# Shaping a nanobody against a DUF3461 family protein

The surface that the nanobody comes to cover on this bacterial DUF3461 family protein brings together a helix near the start of the chain, the loop that follows it, and neighbouring strands. It mixes charged and hydrophobic side chains with exposed backbone. Every complex described here is a computer model, and every binding outcome is a prediction rather than a measurement.

Target sequence: MYETLNELGVSDLDQIERYTLRQEGDEDILKIYFKRKKGELFPHSMKFRHGRSKKMVQVDSGTHKYKEVSEISPTMLKLTQELDQLVHHEENVADFKKRILSDIDHLEKVMKRKLDQLRNDIETLE

Starting nanobody: QVQLVESGGGLVQPRGSLRLSCAASGFSVRLFNMSWYRQAPGKEREMVSTIRSGDDKINYSDSVKGRFTISRDNAKNTVYLHMNSLKPEDTAVYYCNADNGYFQPWGQGTQVTVSS

Structure prediction before any mutation:
Amino acid sequence: MYETLNELGVSDLDQIERYTLRQEGDEDILKIYFKRKKGELFPHSMKFRHGRSKKMVQVDSGTHKYKEVSEISPTMLKLTQELDQLVHHEENVADFKKRILSDIDHLEKVMKRKLDQLRNDIETLE
Amino acid sequence: QVQLVESGGGLVQPRGSLRLSCAASGFSVRLFNMSWYRQAPGKEREMVSTIRSGDDKINYSDSVKGRFTISRDNAKNTVYLHMNSLKPEDTAVYYCNADNGYFQPWGQGTQVTVSS
């Protein structure tokens, strides 16, 4: 079912929370985010770099003039198709904003706990 | 479960040739950036060659260009380093490395010694 993710060595498919895909030059960057474990400051993630496919596209049929373009590879397309089956999310601005605000809130709580620990450590010095 | 095993090292005369093999298990070499590194006694580990996942773009260090060739055999799940015109300064332990941005396994290394 999830052949391409398995070939990457990705286990714990049920722990995948979301992914992002972006182009950097002649590579595509896939980043898979896993659910945060208790006490973690940031979600665990996996970053996969994959070279883009190249093909020659005819710019002018009358002159047989060609130009090289890059495109997402079939392997990367399969990866996104498999990930889409595992992750349910809406791609609207409101859902994205809500997730970012939740991450900010979590970070503030973790930082406050750490700062309180440091203040307590100071108070126990003799 | 993820493992890389190098083989093919040995003692060779100058200007000789060797083929190193790196057999992978637990993942597919076609989806990883595969690299060879080497470390001579008293020196830092240095990159020798890389082959990128996706388009198989290849890079070599300047010290091995024209003499070494990296290749990938997806059917055998194995990466090779063909070493030609070997010099005494190529003497080192050669390591295979795979990288998918999350998991970076290393092999145990195979010794290559070029005698005078």

Residues are numbered sequentially along each chain, not by an antibody numbering scheme. CDR1, CDR2 and CDR3 are the nanobody's binding loops, and every mutation is in the binder. Each mutant is built on the running best and compared with it. At first that is the starting nanobody, which the modelling cannot place reliably on the target.

## Across the three binding loops

L31->Y, in CDR1, is predicted to be damaging. Tyrosine replaces a branched aliphatic side chain with a larger ring bearing a hydroxyl. The binder's placement is uncertain with either residue, so no particular contact can be blamed.

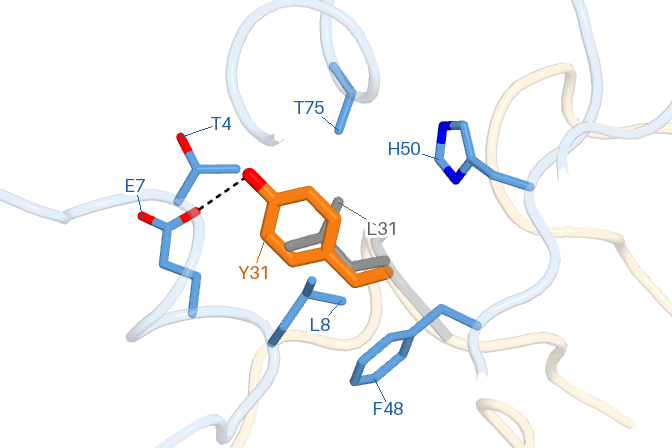
L31->Y near target T4, E7, L8, F48, H50 and T75, with the old side chain in gray, the new one in orange and target residues in blue. Each close-up shows one of several predicted models, with close polar atoms joined by dashes; the description keeps to bonds found in a majority of the models.

F103->H, in CDR3, is predicted to be tolerated, with little change either way. The ring becomes smaller and more polar, but the binder still has no settled position. The mutation is not kept.

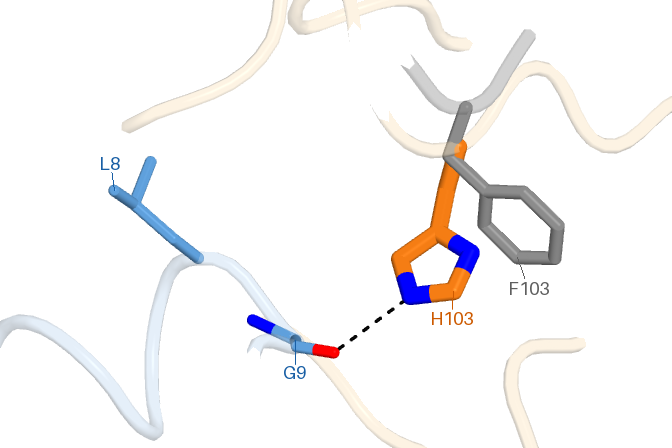
F103->H with target L8 and G9.

The CDR1 mutation S28->Y is expected to hurt. It adds considerable bulk while retaining a hydroxyl, and neither model is reliable enough to show why that matters.

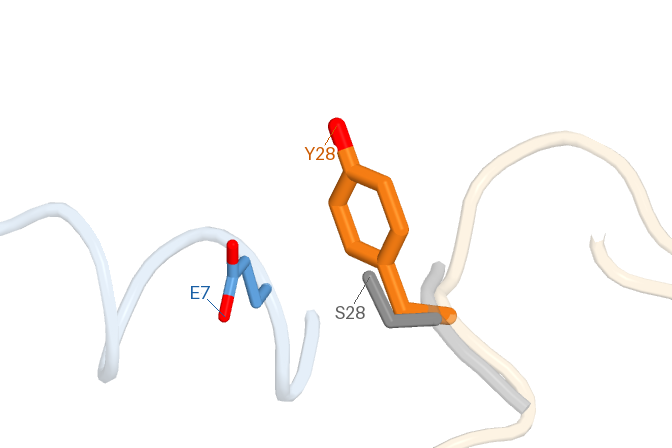
S28->Y with target E7.

With L31->K, the binder is predicted to bind more weakly. A flexible, positively charged side chain replaces the hydrophobic one in CDR1, and the docking remains unresolved.

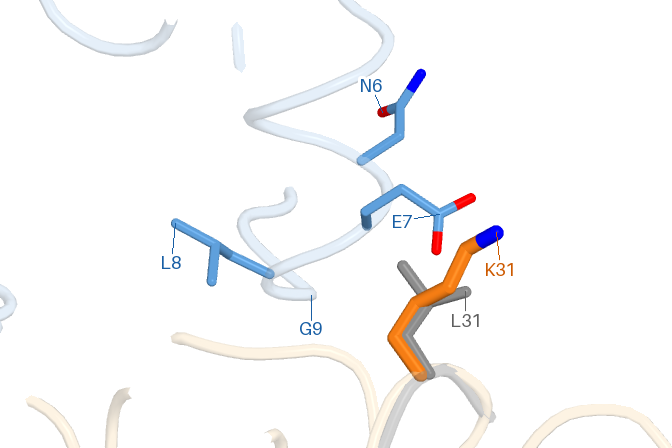
L31->K with target N6, E7, L8 and G9, the old binder overlaid on the new pose.

In CDR3, N100->D is predicted to be damaging. Aspartate has nearly the shape of asparagine, but gains a negative charge and loses a hydrogen-bond donor. No dependable contacts tell us which difference counts.

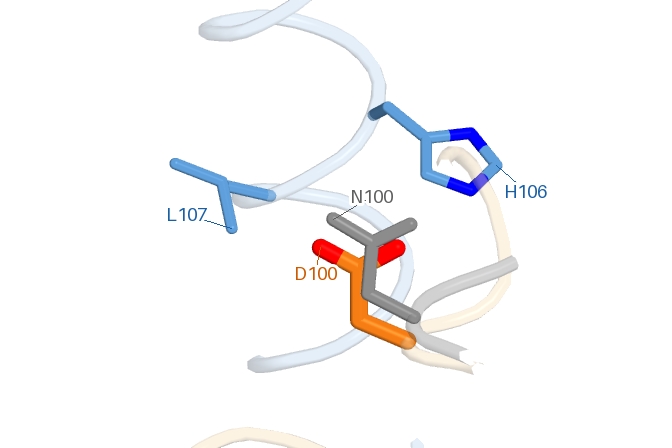
N100->D with target H106 and L107, the old binder overlaid on the new pose.

Back in CDR1, L31->F is expected to hurt. Phenylalanine is tyrosine without the hydroxyl, so that group alone is unlikely to explain the earlier result. The placement is again uncertain.

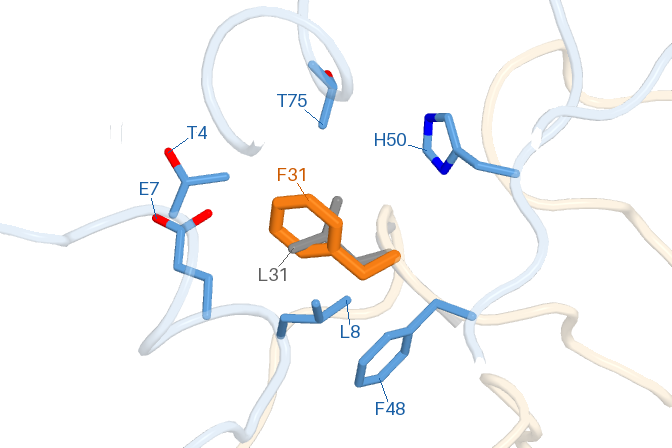
L31->F with target T4, E7, L8, F48, H50 and T75.

The CDR2 mutant G54->R is predicted to bind more weakly. Arginine adds length and charge while restricting backbone freedom, but without a trustworthy complex the cause stays open.

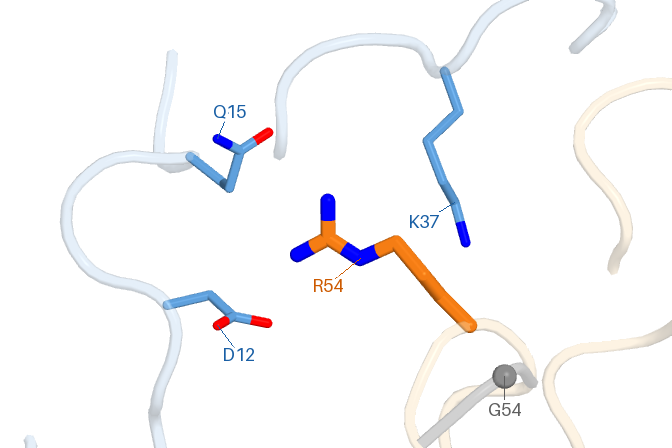
G54->R with target D12, Q15 and K37, the old binder overlaid on the new pose.

For L31->H, the predicted effect is damaging, and the binder remains poorly located. Leucine has now outperformed three different rings and a lysine, suggesting a preference for its compact hydrophobic shape. The starting nanobody is still the running best.

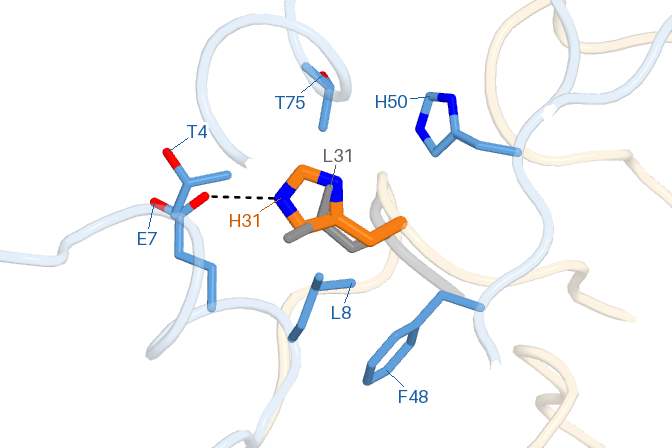
L31->H with target T4, E7, L8, F48, H50 and T75.

F32->I/N100->Y, pairing CDR1 and CDR3, is predicted to be advantageous. The binder now takes up a credible position. Its I32 rests against target L8 and F48, while its Y100 lies against target G9, M46 and F48 and forms a hydrogen bond to the G9 backbone.

Both side chains suit this patch. Isoleucine offers a compact hydrophobic surface, and tyrosine combines a broad ring with the ability to reach a polar backbone group. Neither mutation is tested alone, so the credit belongs to the pair, which becomes the running best.

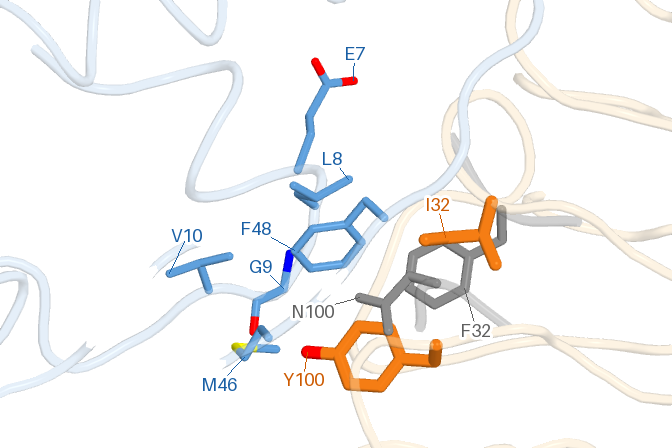
F32->I/N100->Y with target E7, L8, G9, V10, M46 and F48.

## The CDR2 side and the central patch

D56->G, in CDR2, is predicted to be tolerated and essentially neutral. Neither residue makes a lasting contact with the target, which probably explains why removing the charge matters so little. D56 is retained.

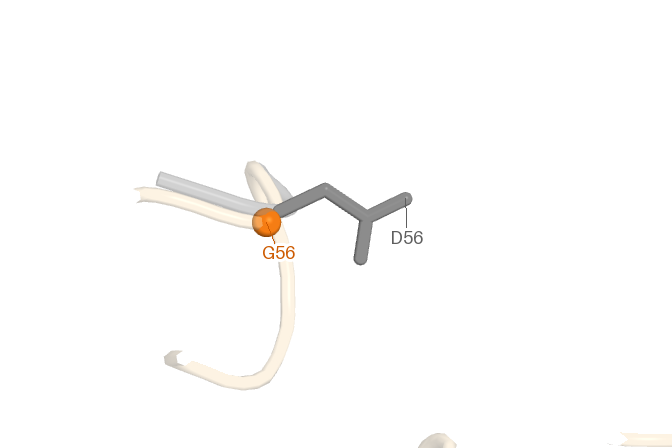
D56->G, with no target residue close enough to be drawn.

The double mutant R30->K/S53->L, in CDR1 and CDR2, is predicted to bind more weakly. In the running best, binder R30 forms a salt bridge with target E7. Binder S53 hydrogen-bonds to target H50 and the R49 backbone, and its own backbone pairs with that of target G51.

After the change, the binder can no longer be placed with confidence. Lysine keeps the charge but has less reach than arginine, while leucine loses the hydroxyl and may crowd the target strand. Either could be responsible.

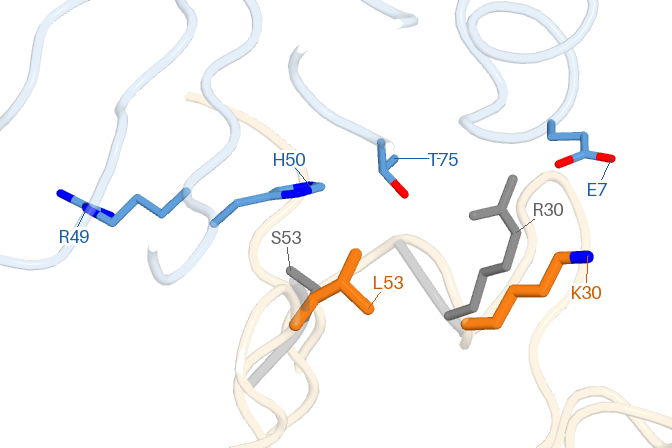
R30->K/S53->L with target E7, R49, H50 and T75.

L31->F/Y100->K, in CDR1 and CDR3, is expected to hurt. Binder F31 touches the same target residues as L31: E7, L8 and T75. Binder K100 gives up the tyrosine's contacts with target G9, M46 and F48, and hydrogen-bonds to the L8 backbone instead of G9.

Losing the ring's hydrophobic cover is a plausible cause. However, L31->F was already unfavorable in the starting nanobody, so the lysine cannot take all the blame with certainty.

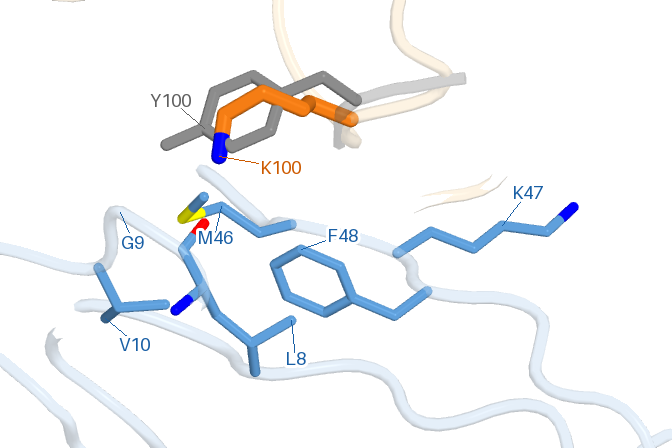
Y100->K, from the L31->F/Y100->K mutant, with target L8, G9, V10, M46, K47 and F48.

Combining L31->I in CDR1 with R52->I in CDR2 is predicted to be damaging. Binder I31 keeps the leucine's neighbours. Binder R52 had formed salt bridges with target D26 and E27 and lain against E27 and G51, though close to the like charge of target K54. I52 only grazes E27.

The salt bridge between binder K57 and target D26 also disappears, and binder Y100 gains a hydrogen bond to the target L8 backbone but loses its packing against G9. The likeliest reading is that this acidic patch needs a positive partner, although the mutations are not separated.

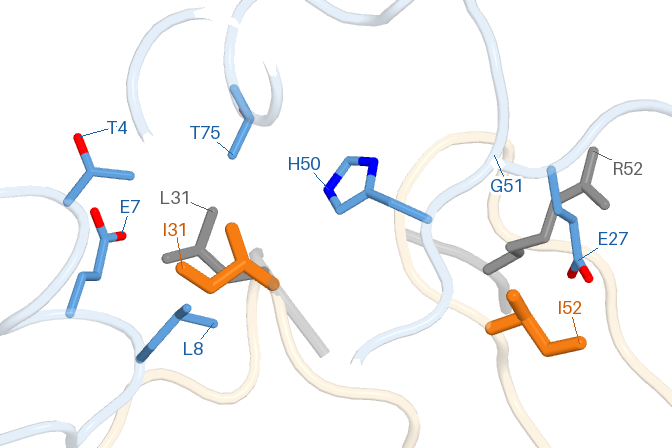
L31->I/R52->I with target T4, E7, L8, E27, H50, G51 and T75.

## The start of CDR1

G26->V is expected to help. The binder's glycine only brushes target G9, whereas valine sits snugly against it. A target glycine leaves its backbone exposed, and a small hydrophobic side chain may cover it well.

Elsewhere, target K54 loses both its unfavorable proximity to binder R52 and its salt bridge with binder D55, so the gain may not be purely local. This mutant becomes the running best.

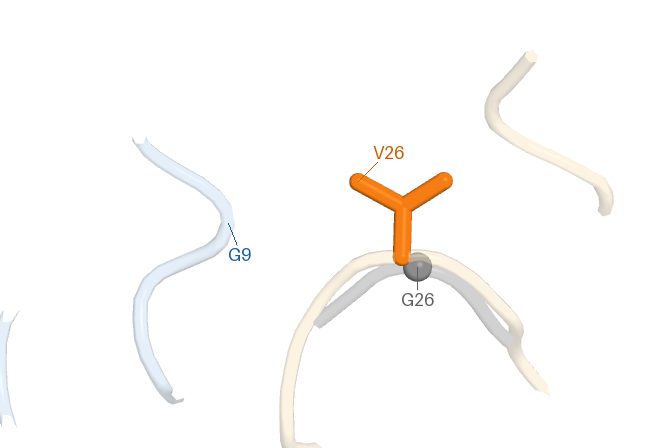
G26->V with target G9.

Next door, F27->V is predicted to weaken binding. The binder's phenylalanine lightly touches target E7, L8 and G9, while valine makes firmer contact with L8 alone. These contacts do not readily explain the result. The large ring may support the shape of CDR1, and it is retained.

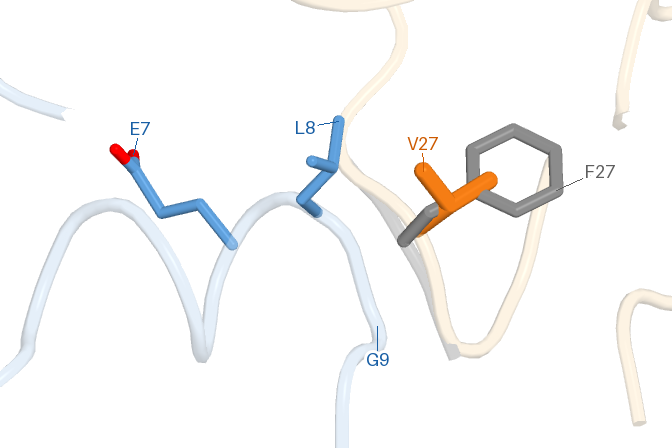
F27->V with target E7, L8 and G9.

## CDR2 against the target strand

With S53->P, the binder is predicted to bind more tightly. Proline gives up the serine's hydrogen bonds to target H50 and the R49 backbone, but nestles against H50 and preserves the backbone pairing with target G51. Binder N33 also loses a hydrogen bond to the R49 backbone, while the backbone of binder L31 gains one to H50.

Proline's compact ring may fit closely here while steadying the loop. The serine hydroxyl appears dispensable, so its loss alone is an unlikely explanation for the R30->K/S53->L result. The proline is carried forward.

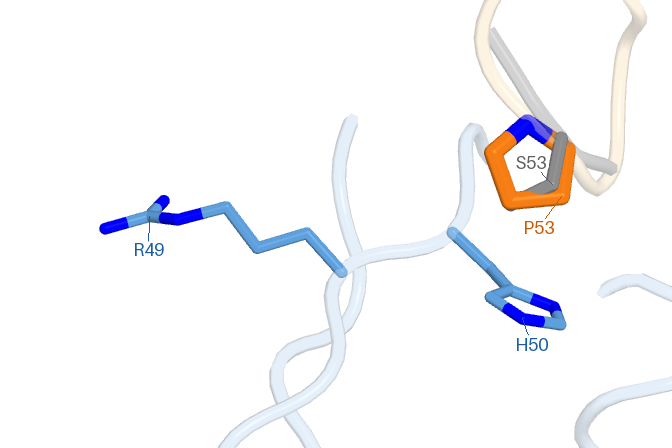
S53->P with target R49 and H50.

## The complete interface

The best design overall carries G26->V/F32->I/S53->P/N100->Y. It is predicted to bind far more tightly than the starting nanobody, although its modelled interface is only moderately certain.

Final nanobody: QVQLVESGGGLVQPRGSLRLSCAASVFSVRLINMSWYRQAPGKEREMVSTIRPGDDKINYSDSVKGRFTISRDNAKNTVYLHMNSLKPEDTAVYYCNADYGYFQPWGQGTQVTVSS

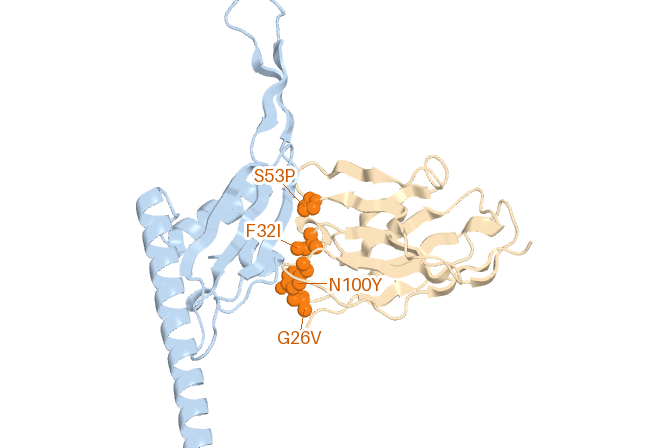
The whole final complex, with the target in pale blue, the binder in pale orange and side chains that differ from the start as orange spheres.

## What this target wants

The predictions favor hydrophobic cover over the central patch. Binder L31 meets target E7, L8 and T75, I32 meets F48, Y100 spans G9, M46 and F48, and Y102 adds contact with M46. Compact aliphatic residues suit binder positions 31 and 32, with tyrosine at 100, though the evidence for I32 and Y100 is joint.

Around that patch, they favor positive side chains facing the target's acids: binder R30 against E7, R52 against D26 and E27, and K57 against D26. Backbone hydrogen bonds join binder S28 to target E7, P53 to G51, and G101 to K47. Proline is preferred at binder position 53 and valine at 26, although the valine's contact with target G9 is not evident in the final model.

The models argue against rings or lysine at binder position 31, tyrosine at 28, valine at 27, arginine at 54 and aspartate at 100. Most of these warnings come from complexes with uncertain placement. On the evidence of paired mutations, they also discourage removing the charge at 52, replacing the ring at 100 with lysine, or combining lysine at 30 with leucine at 53.